Exodeoxyribonuclease 7 small subunit, from a Christensenellaceae bacterium, posed a problem of mixed chemistry. Its helices displayed a long strip of methionine, leucine, isoleucine and phenylalanine among charged side chains, and a binder had to cover the oily surface without stranding those charges away from water.

Target sequence: MSDISFEKGMEKLQNLITKLEQPDVKLEDMLTTFEEGMRLIKELQEKIGDAETKLKLLNKDLEIDISDAVES

Starting minibinder, 85 residues: NSPESAAEEDQRRIDEAYARLPKDPDFQQAAGDVFALFRDNGPSELDSGDVERLARSLAKRFGVPYRFTLVALLRYGLSLLAAAA

Predicted structure:
């Protein structure tokens, strides 16, 4: 259920983008749709953030090694 | 030159911007700053007037229509999520 929630969120975000691309969108609808899209991105980022935190810790270790070796 | 030629040129510029801006490092950084503002401040600090003003500032900075800026920001967020997933 949680995995489906992320995939549905991505689908909804794509729909919001398509709605904004329509030439007849009114200003009020543009702002509402954009705000909804930004909220949705924030929610989806939070889901990834827990997994990305673990990946950031791994990247931090690799980044330190790679930066010292490459930049010098 | 004909009015149709000018309209076709405008559409080509918009299509090129849609393809180029999400990959532009300066745009990516600006979009990241926008996302950080929404994440840190939440809806109570960013009302509809603030969102509109921010989008107009980006549109002016990158020389694109206001609607395009909104689309480009959402498309950038979508691409970040897709890459992370």
């Amino acid at each position: 259920m949680s995995d489906i929630s992320f995939e549905k969120g991505m689908e909804k975000l794509q729909n919001l983008i398509t709605k904004l691309e329509q030439p007849d969108v009114k200003l009020e609808d543009m702002l509402t749709t954009f705000e909804e899209g930004m909220r949705l991105i924030k929610e989806l980022q939070e889901k990834i953030g827990d997994a990305e935190t673990k990946l950031k810790l791994l990247n931090k270790d690799l980044e330190i090694d790679i930066s010292d070796a490459v930049e010098s | 030159n004909s009015p149709e030629s000018a309209a076709e040129e405008d559409q080509r510029r918009i299509d090129e911007a849609y393809a180029r801006l999400p990959k532009d490092p300066d745009f990516q950084q600006a979009a990241g700053d926008v996302f950080a503002l929404f994440r840190d401040n939440g809806p109570s600090e960013l009302d509809s007037g603030d969102v509109e003003r921010l989008a107009r500032s980006l549109a002016k900075r990158f020389g694109v229509p206001y609607r395009f800026t909104l689309v480009a920001l959402l498309r950038y967020g979508l691409s970040l999520l897709a890459a992370a997933a």

All structures and outcomes here were computed predictions, untested by experiment. At the start, binder helix 4 lay along the strip, with support from helices 2 and 3. Every swap was made in the binder, and each mutant was compared with the parent, the best design up to then.

## Mutant 1

We tried Arg39Gln, Val71Lys and Leu81Trp; predicted binding dropped sharply. No reliable pose emerged to explain it. Val71 had rested on target Leu20 and Glu21, and Leu81 among target Met10, Ile41, Leu44 and Gln45, so a buried charge or excess bulk were plausible causes.

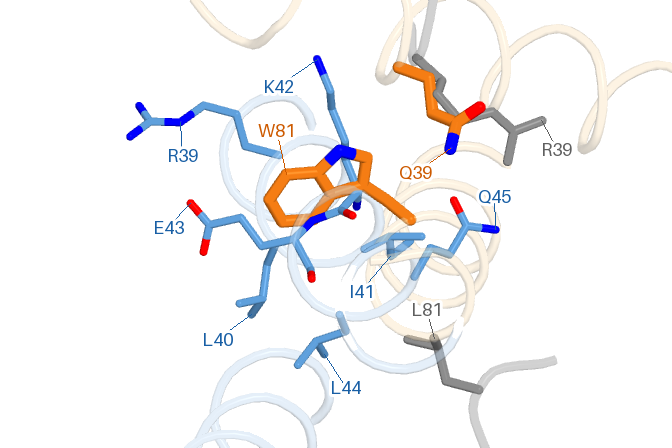
Leu81Trp and Arg39Gln overlaid on the parent's pose near target Ile41, Lys42 and Gln45, with old side chains gray, new ones orange and target residues blue. These views use one predicted model apiece and draw its polar contacts as dashes; the text counts only contacts that most of the models share.

## Mutant 2

With Gly42Glu and Asp50Ala, the modelled hold was much stronger, and this became the parent. Neither new residue steadily touched the target, but the pose shifted: binder Phe38 gained target Phe34 and Glu35, and binder Pro43 gained target Arg39, while binder Leu74 left target Leu20. Replacing a flexible loop glycine or adding helix-favoring alanine may have repositioned these neighbors.

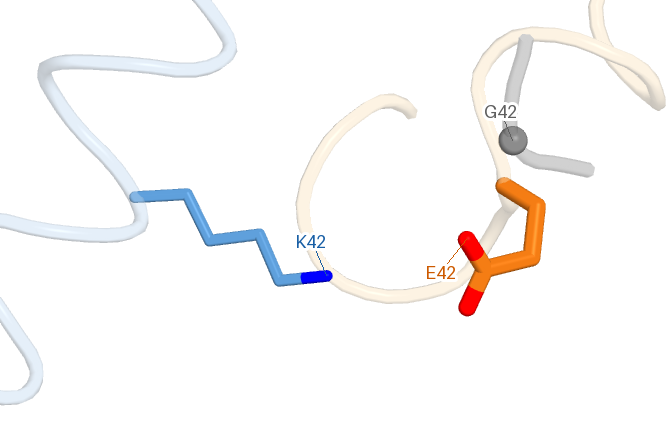
Gly42Glu with target Lys42.

## Mutant 3

Gly32Thr, Val51Ser and Val71Thr were expected to weaken binding. Ser51 kept target Phe34 and hydrogen-bonded to target Glu35, but binder Ser48 lost its own bond to that glutamate. Thr71 let go of target Leu20. Hydroxyls seemed poor substitutes for the nonpolar valines.

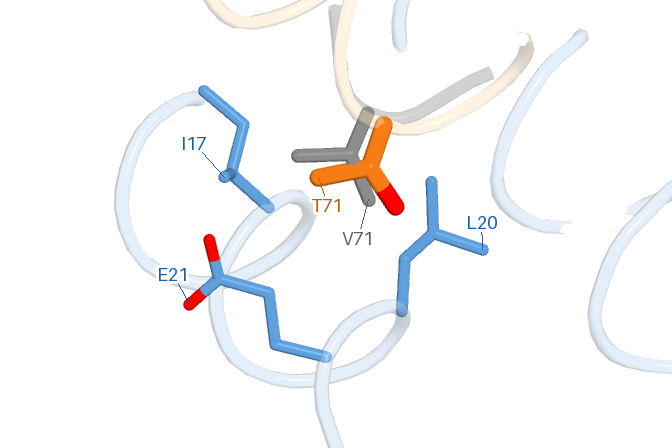
Val71Thr with target Ile17, Leu20 and Glu21.

## Mutant 4

Introducing Arg39Met, Leu70Phe and Leu78Ile gave looser predicted binding. Met39 and Phe70 picked up contacts, but on helix 4, Ile78 held only target Met10 and Leu13, losing Gln14 and Ile17. Isoleucine branches nearer the backbone, which perhaps limited its reach. Binder Arg67 also lost its hold on target Leu20.

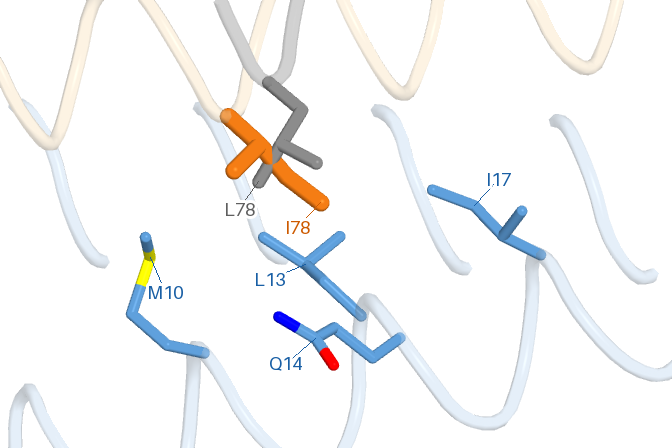
Leu78Ile with target Met10, Leu13, Gln14 and Ile17.

## Mutant 5

With Ala55Val, Phe68Glu and Val71Ile, modelled engagement intensified, and all three were carried forward. On helix 3, Val55 reached target Phe34, which alanine had not. Ile71 kept target Leu20 and Glu21, and position 68 stayed off the interface. Fuller cover of the aromatic ring was a likely explanation, though no swap was tested alone.

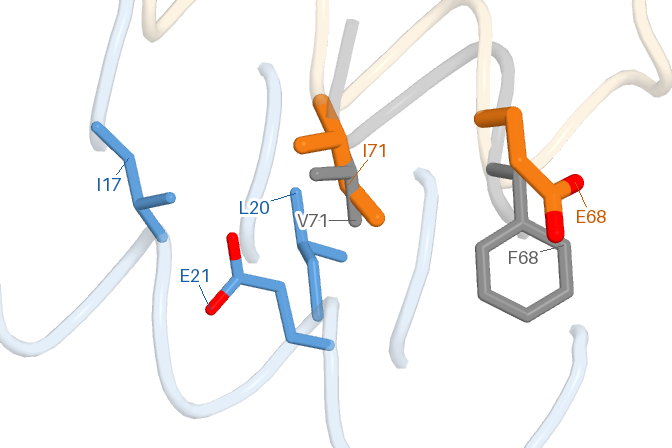
Val71Ile and Phe68Glu with target Ile17, Leu20 and Glu21.

## Mutant 6

We tried Val55Gly and Arg67His; computed binding dropped. Glycine gave up target Phe34 and may have loosened helix 3. Arg67 had hydrogen-bonded to the backbone of target Leu20 and Glu21, whereas the shorter histidine kept only the Leu20 bond.

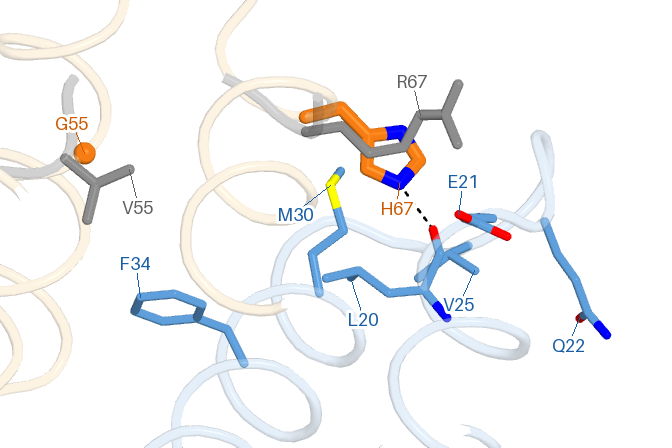
Arg67His and Val55Gly with target Leu20, Glu21, Met30 and Phe34.

## Mutant 7

In the Ala36Met, Glu52Met and Ala85Met mutant, the predicted hold was essentially unchanged. Met36 found no steady partner, while positions 52 and 85 still met target Leu31 and Phe6, respectively. Extra hydrophobic surface apparently added little there.

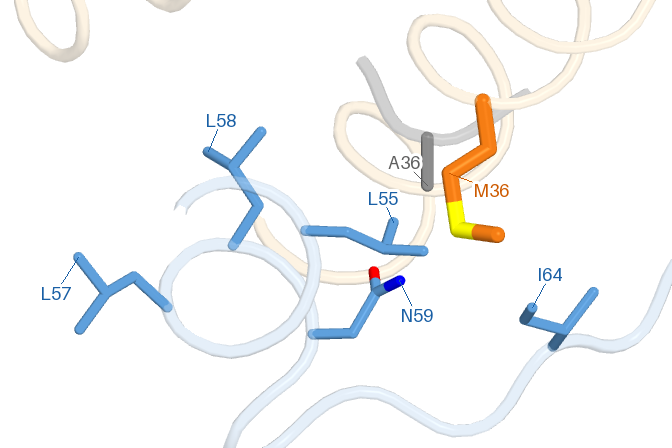
Ala36Met with target Leu57 and Asn59.

## Mutant 8

Gly32Tyr, Glu52Gly and Arg67Gln were expected to leave binding about the same. Gln67 preserved arginine's role, lying against target Met30 and bonding to the target backbone, now at Leu20 and Gln22. Tyr32 gained target Leu58 and Lys60 while Gly52 nearly lost target Leu31, changes that were either minor or offsetting.

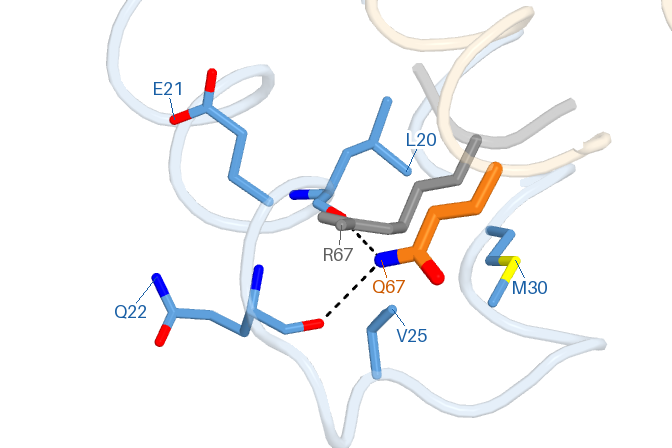
Arg67Gln with target Leu20, Gln22 and Met30.

## Mutant 9

Introducing Leu73Ala, Leu81His and Ala84Met gave far looser modelled binding. The pose shifted, and binder Phe38 left target Phe34, though Ala73 still touched it. His81 traded target Ile41 for Phe6 and Ile48, and Met84 lost target Thr53. A polar ring in oily surroundings and a shortened leucine could both have been costly.

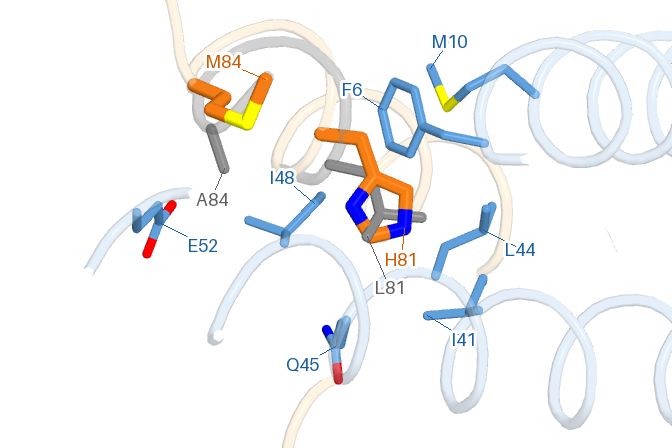
Leu81His and Ala84Met with target Phe6, Met10, Ile41 and Ile48.

## Mutant 10

With Asp33Lys, Phe38Trp and Ile71Tyr, predicted engagement faded sharply. Lys33 lost aspartate's hydrogen bonds to target Asn59 and the Glu63 backbone, and Trp38 lost target Phe34. Tyr71 bonded to target Glu21 but exchanged Leu20 for Ile17. The larger rings may have pried apart a close fit.

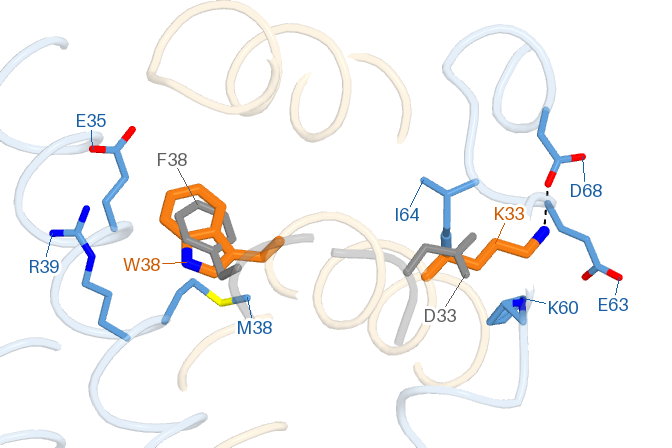
Phe38Trp and Asp33Lys with target Glu35, Met38, Glu63 and Ile64.

## Mutant 11

We tried Val34Trp, Asp47Lys and Leu80Gln; modelled binding dropped. Trp34 reached target Phe34 as binder Phe38 lost it, suggesting competition for space. Polar Gln80 abandoned target Lys56 and Leu57, and the new contact between Lys47 and target Glu71 did not compensate.

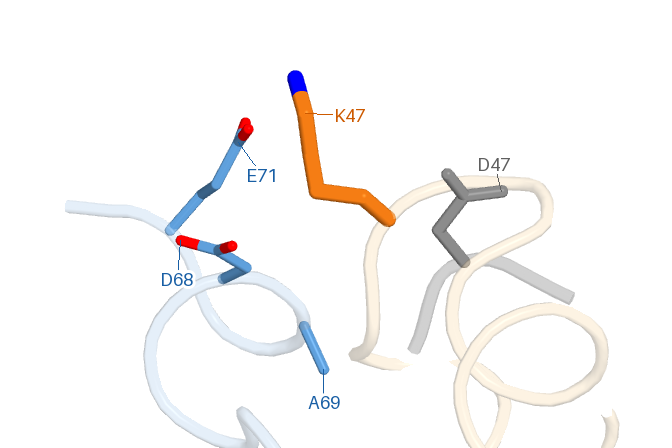
Asp47Lys with target Asp68, Ala69 and Glu71.

## Mutant 12

In the Asn41Val and Arg61His mutant, the computed hold was about the same. Loop residue 41 now only grazed target Val70, and His61 lost arginine's salt bridge to target Glu63. Both peripheral contacts looked dispensable.

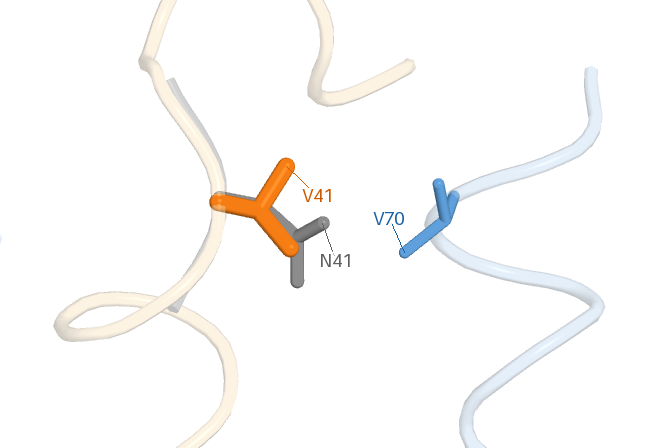
Asn41Val with target Val70.

## Mutant 13

Phe38Ile and Leu46Trp were expected to make binding weaker. Ile38 gained target Lys42 but lost Phe34 and Glu35. Trp46 settled on target Met38 and Arg39, while binder Phe35 and Leu74 both lost that methionine. The new packing appeared to displace better packing.

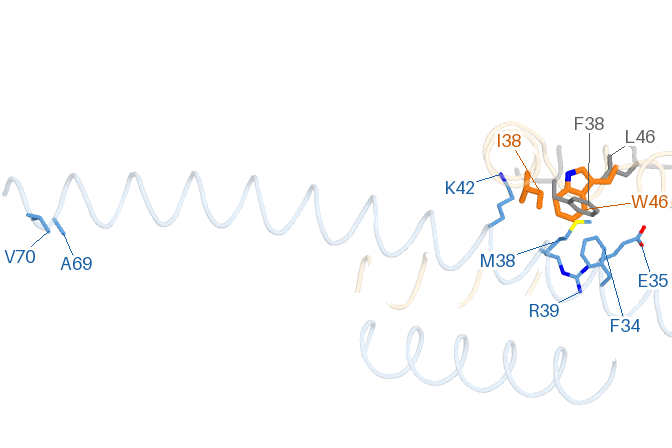
Phe38Ile and Leu46Trp with target Phe34, Met38, Arg39 and Lys42.

## Mutant 14

Introducing Arg39Asp, Arg67Tyr and Arg75Tyr gave much looser predicted binding. The tyrosines kept the nonpolar contacts, but position 67 lost its bonds to the target backbone and position 75 its salt bridge to target Glu21. Asp39 also brought negative charge near target Glu46. Any of these could have contributed.

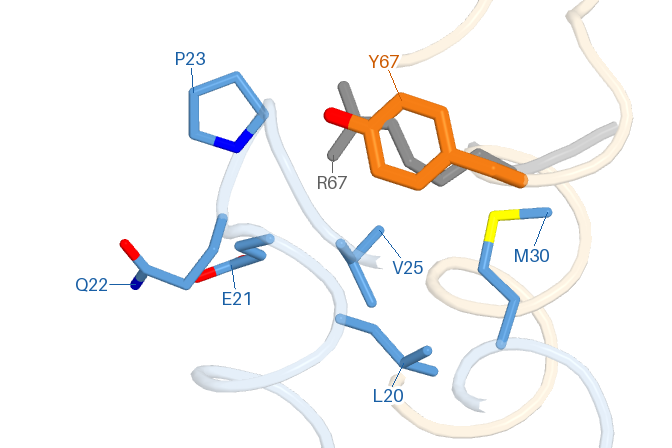
Arg67Tyr with target Leu20, Glu21 and Met30.

## Mutant 15

With Ser2Pro and Arg13Gln, modelled engagement remained steady. These positions, in the opening loop and helix 1, had no lasting target contact before or after.

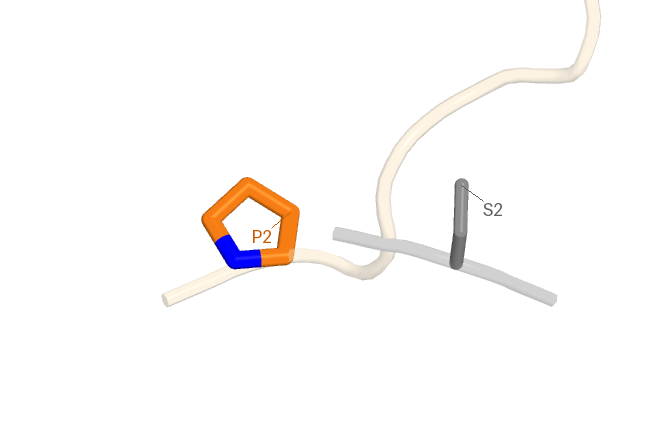
Ser2Pro, with the parent overlaid on the new pose and no target residue close enough to draw.

## Mutant 16

We tried Gly32Ala, Arg61Thr and Ala85Glu; predicted binding held steady. Ala32 lost only glancing contacts, and terminal Glu85 still leaned on target Phe6. The salt bridge from binder Arg61 again disappeared without apparent cost.

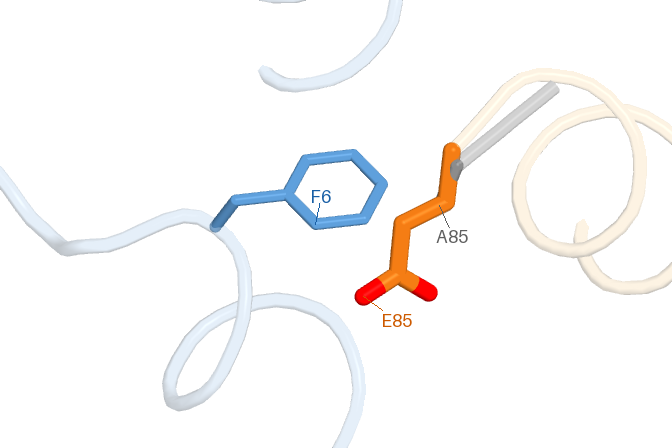
Ala85Glu near target Phe6, with the parent overlaid on the new pose.

## Mutant 17

In the Val34Pro, Arg39His and Arg61Lys mutant, the modelled hold was far weaker. Pro34 scarcely reached target Met38, His39 lost target Leu58, and Lys61 made no bridge. Binder Phe38, Pro43 and Glu52 also shed contacts. Proline cannot donate a backbone hydrogen bond, so distortion of helix 2 was a plausible cause.

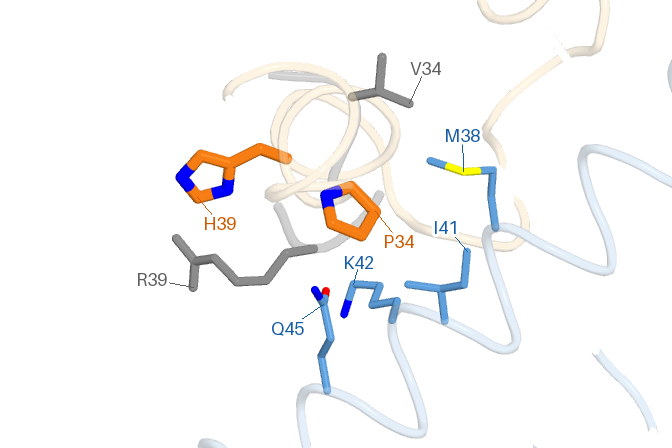
Val34Pro and Arg39His near target Met38 and Lys42, with the parent overlaid on the new pose.

## Mutant 18

Gln29Arg and Ala30Val were expected neither to strengthen nor to weaken binding. Arg29 kept a backbone hydrogen bond with target Asn59 but left Glu63, and Val30 lost a faint touch on target Ile64. This end of helix 2 seemed to contribute little.

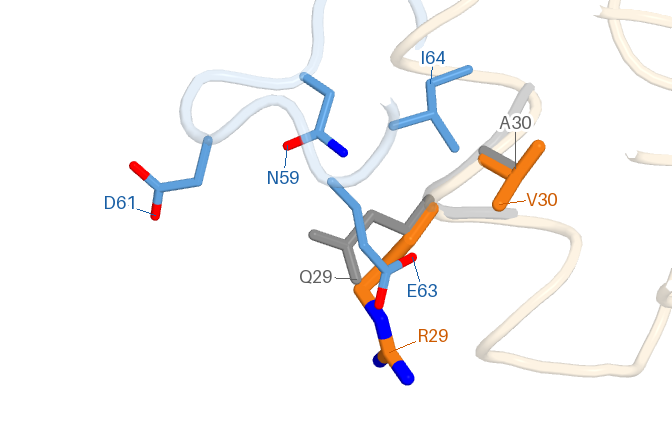
Gln29Arg and Ala30Val with target Asn59, Glu63 and Ile64.

## Mutant 19

Introducing Ser5Asp, Pro22Arg and Gln29Arg gave tighter predicted binding, and the swaps were kept. None of the new residues steadily touched the target, so their contacts did not explain the gain. Binder Ile14 newly met target Glu21, perhaps because removing proline let helix 1 settle differently.

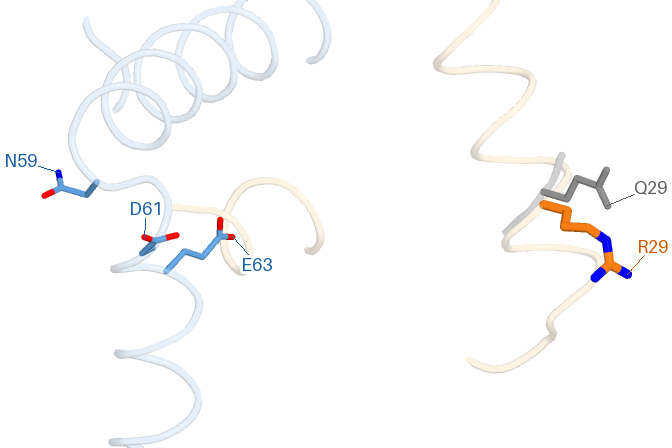
Gln29Arg with target Asn59, Asp61 and Glu63.

## The final design

Mutant 19 was the best overall and was predicted to bind far better than the start, in a confidently modelled pose. It carried Gly42Glu and Asp50Ala from mutant 2, Ala55Val, Phe68Glu and Val71Ile from mutant 5, and its own Ser5Asp, Pro22Arg and Gln29Arg.

Final sequence: NSPEDAAEEDQRRIDEAYARLRKDPDFQRAAGDVFALFRDNEPSELDSGAVERLVRSLAKRFGVPYRETLIALLRYGLSLLAAAA

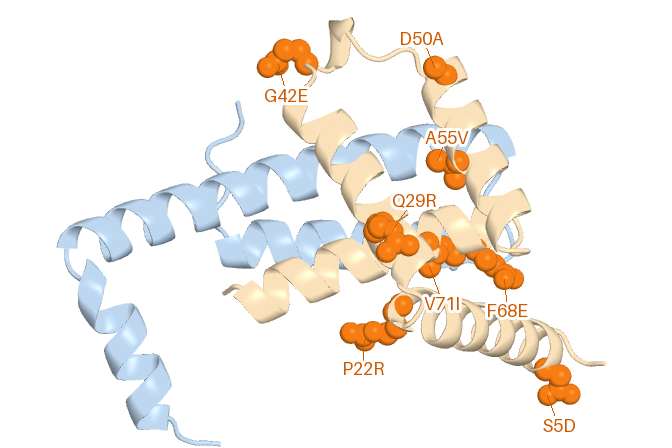
The final complex, with the target pale blue, the binder pale orange and side chains changed from the start as orange spheres.

## What the predictions favored

The predictions favored an aliphatic face on binder helix 4, with leucines at 70, 73, 74, 78 and 81 and isoleucine at 71 covering the target's oily strip. Binder Phe38, Val51 and Val55 enclosed target Phe34, while binder Val34 and Phe35 covered target Met38. At the polar margin, the favored designs had a long hydrogen-bond donor at binder position 67 (arginine, with glutamine tolerated), binder Arg75 paired with target Glu21, and binder Ser48 bonded to target Glu35.

Because swaps came in groups, blame for any one remained an inference. Still, the predictions argued against polar or shrunken side chains in the hydrophobic face, oversized rings in occupied space, proline or glycine at helical contact positions, and acid near target Glu46. Binder positions 52, 61 and 85 were permissive, and swaps outside the interface were worth exploring, since they accompanied both new packing and stronger predicted binding.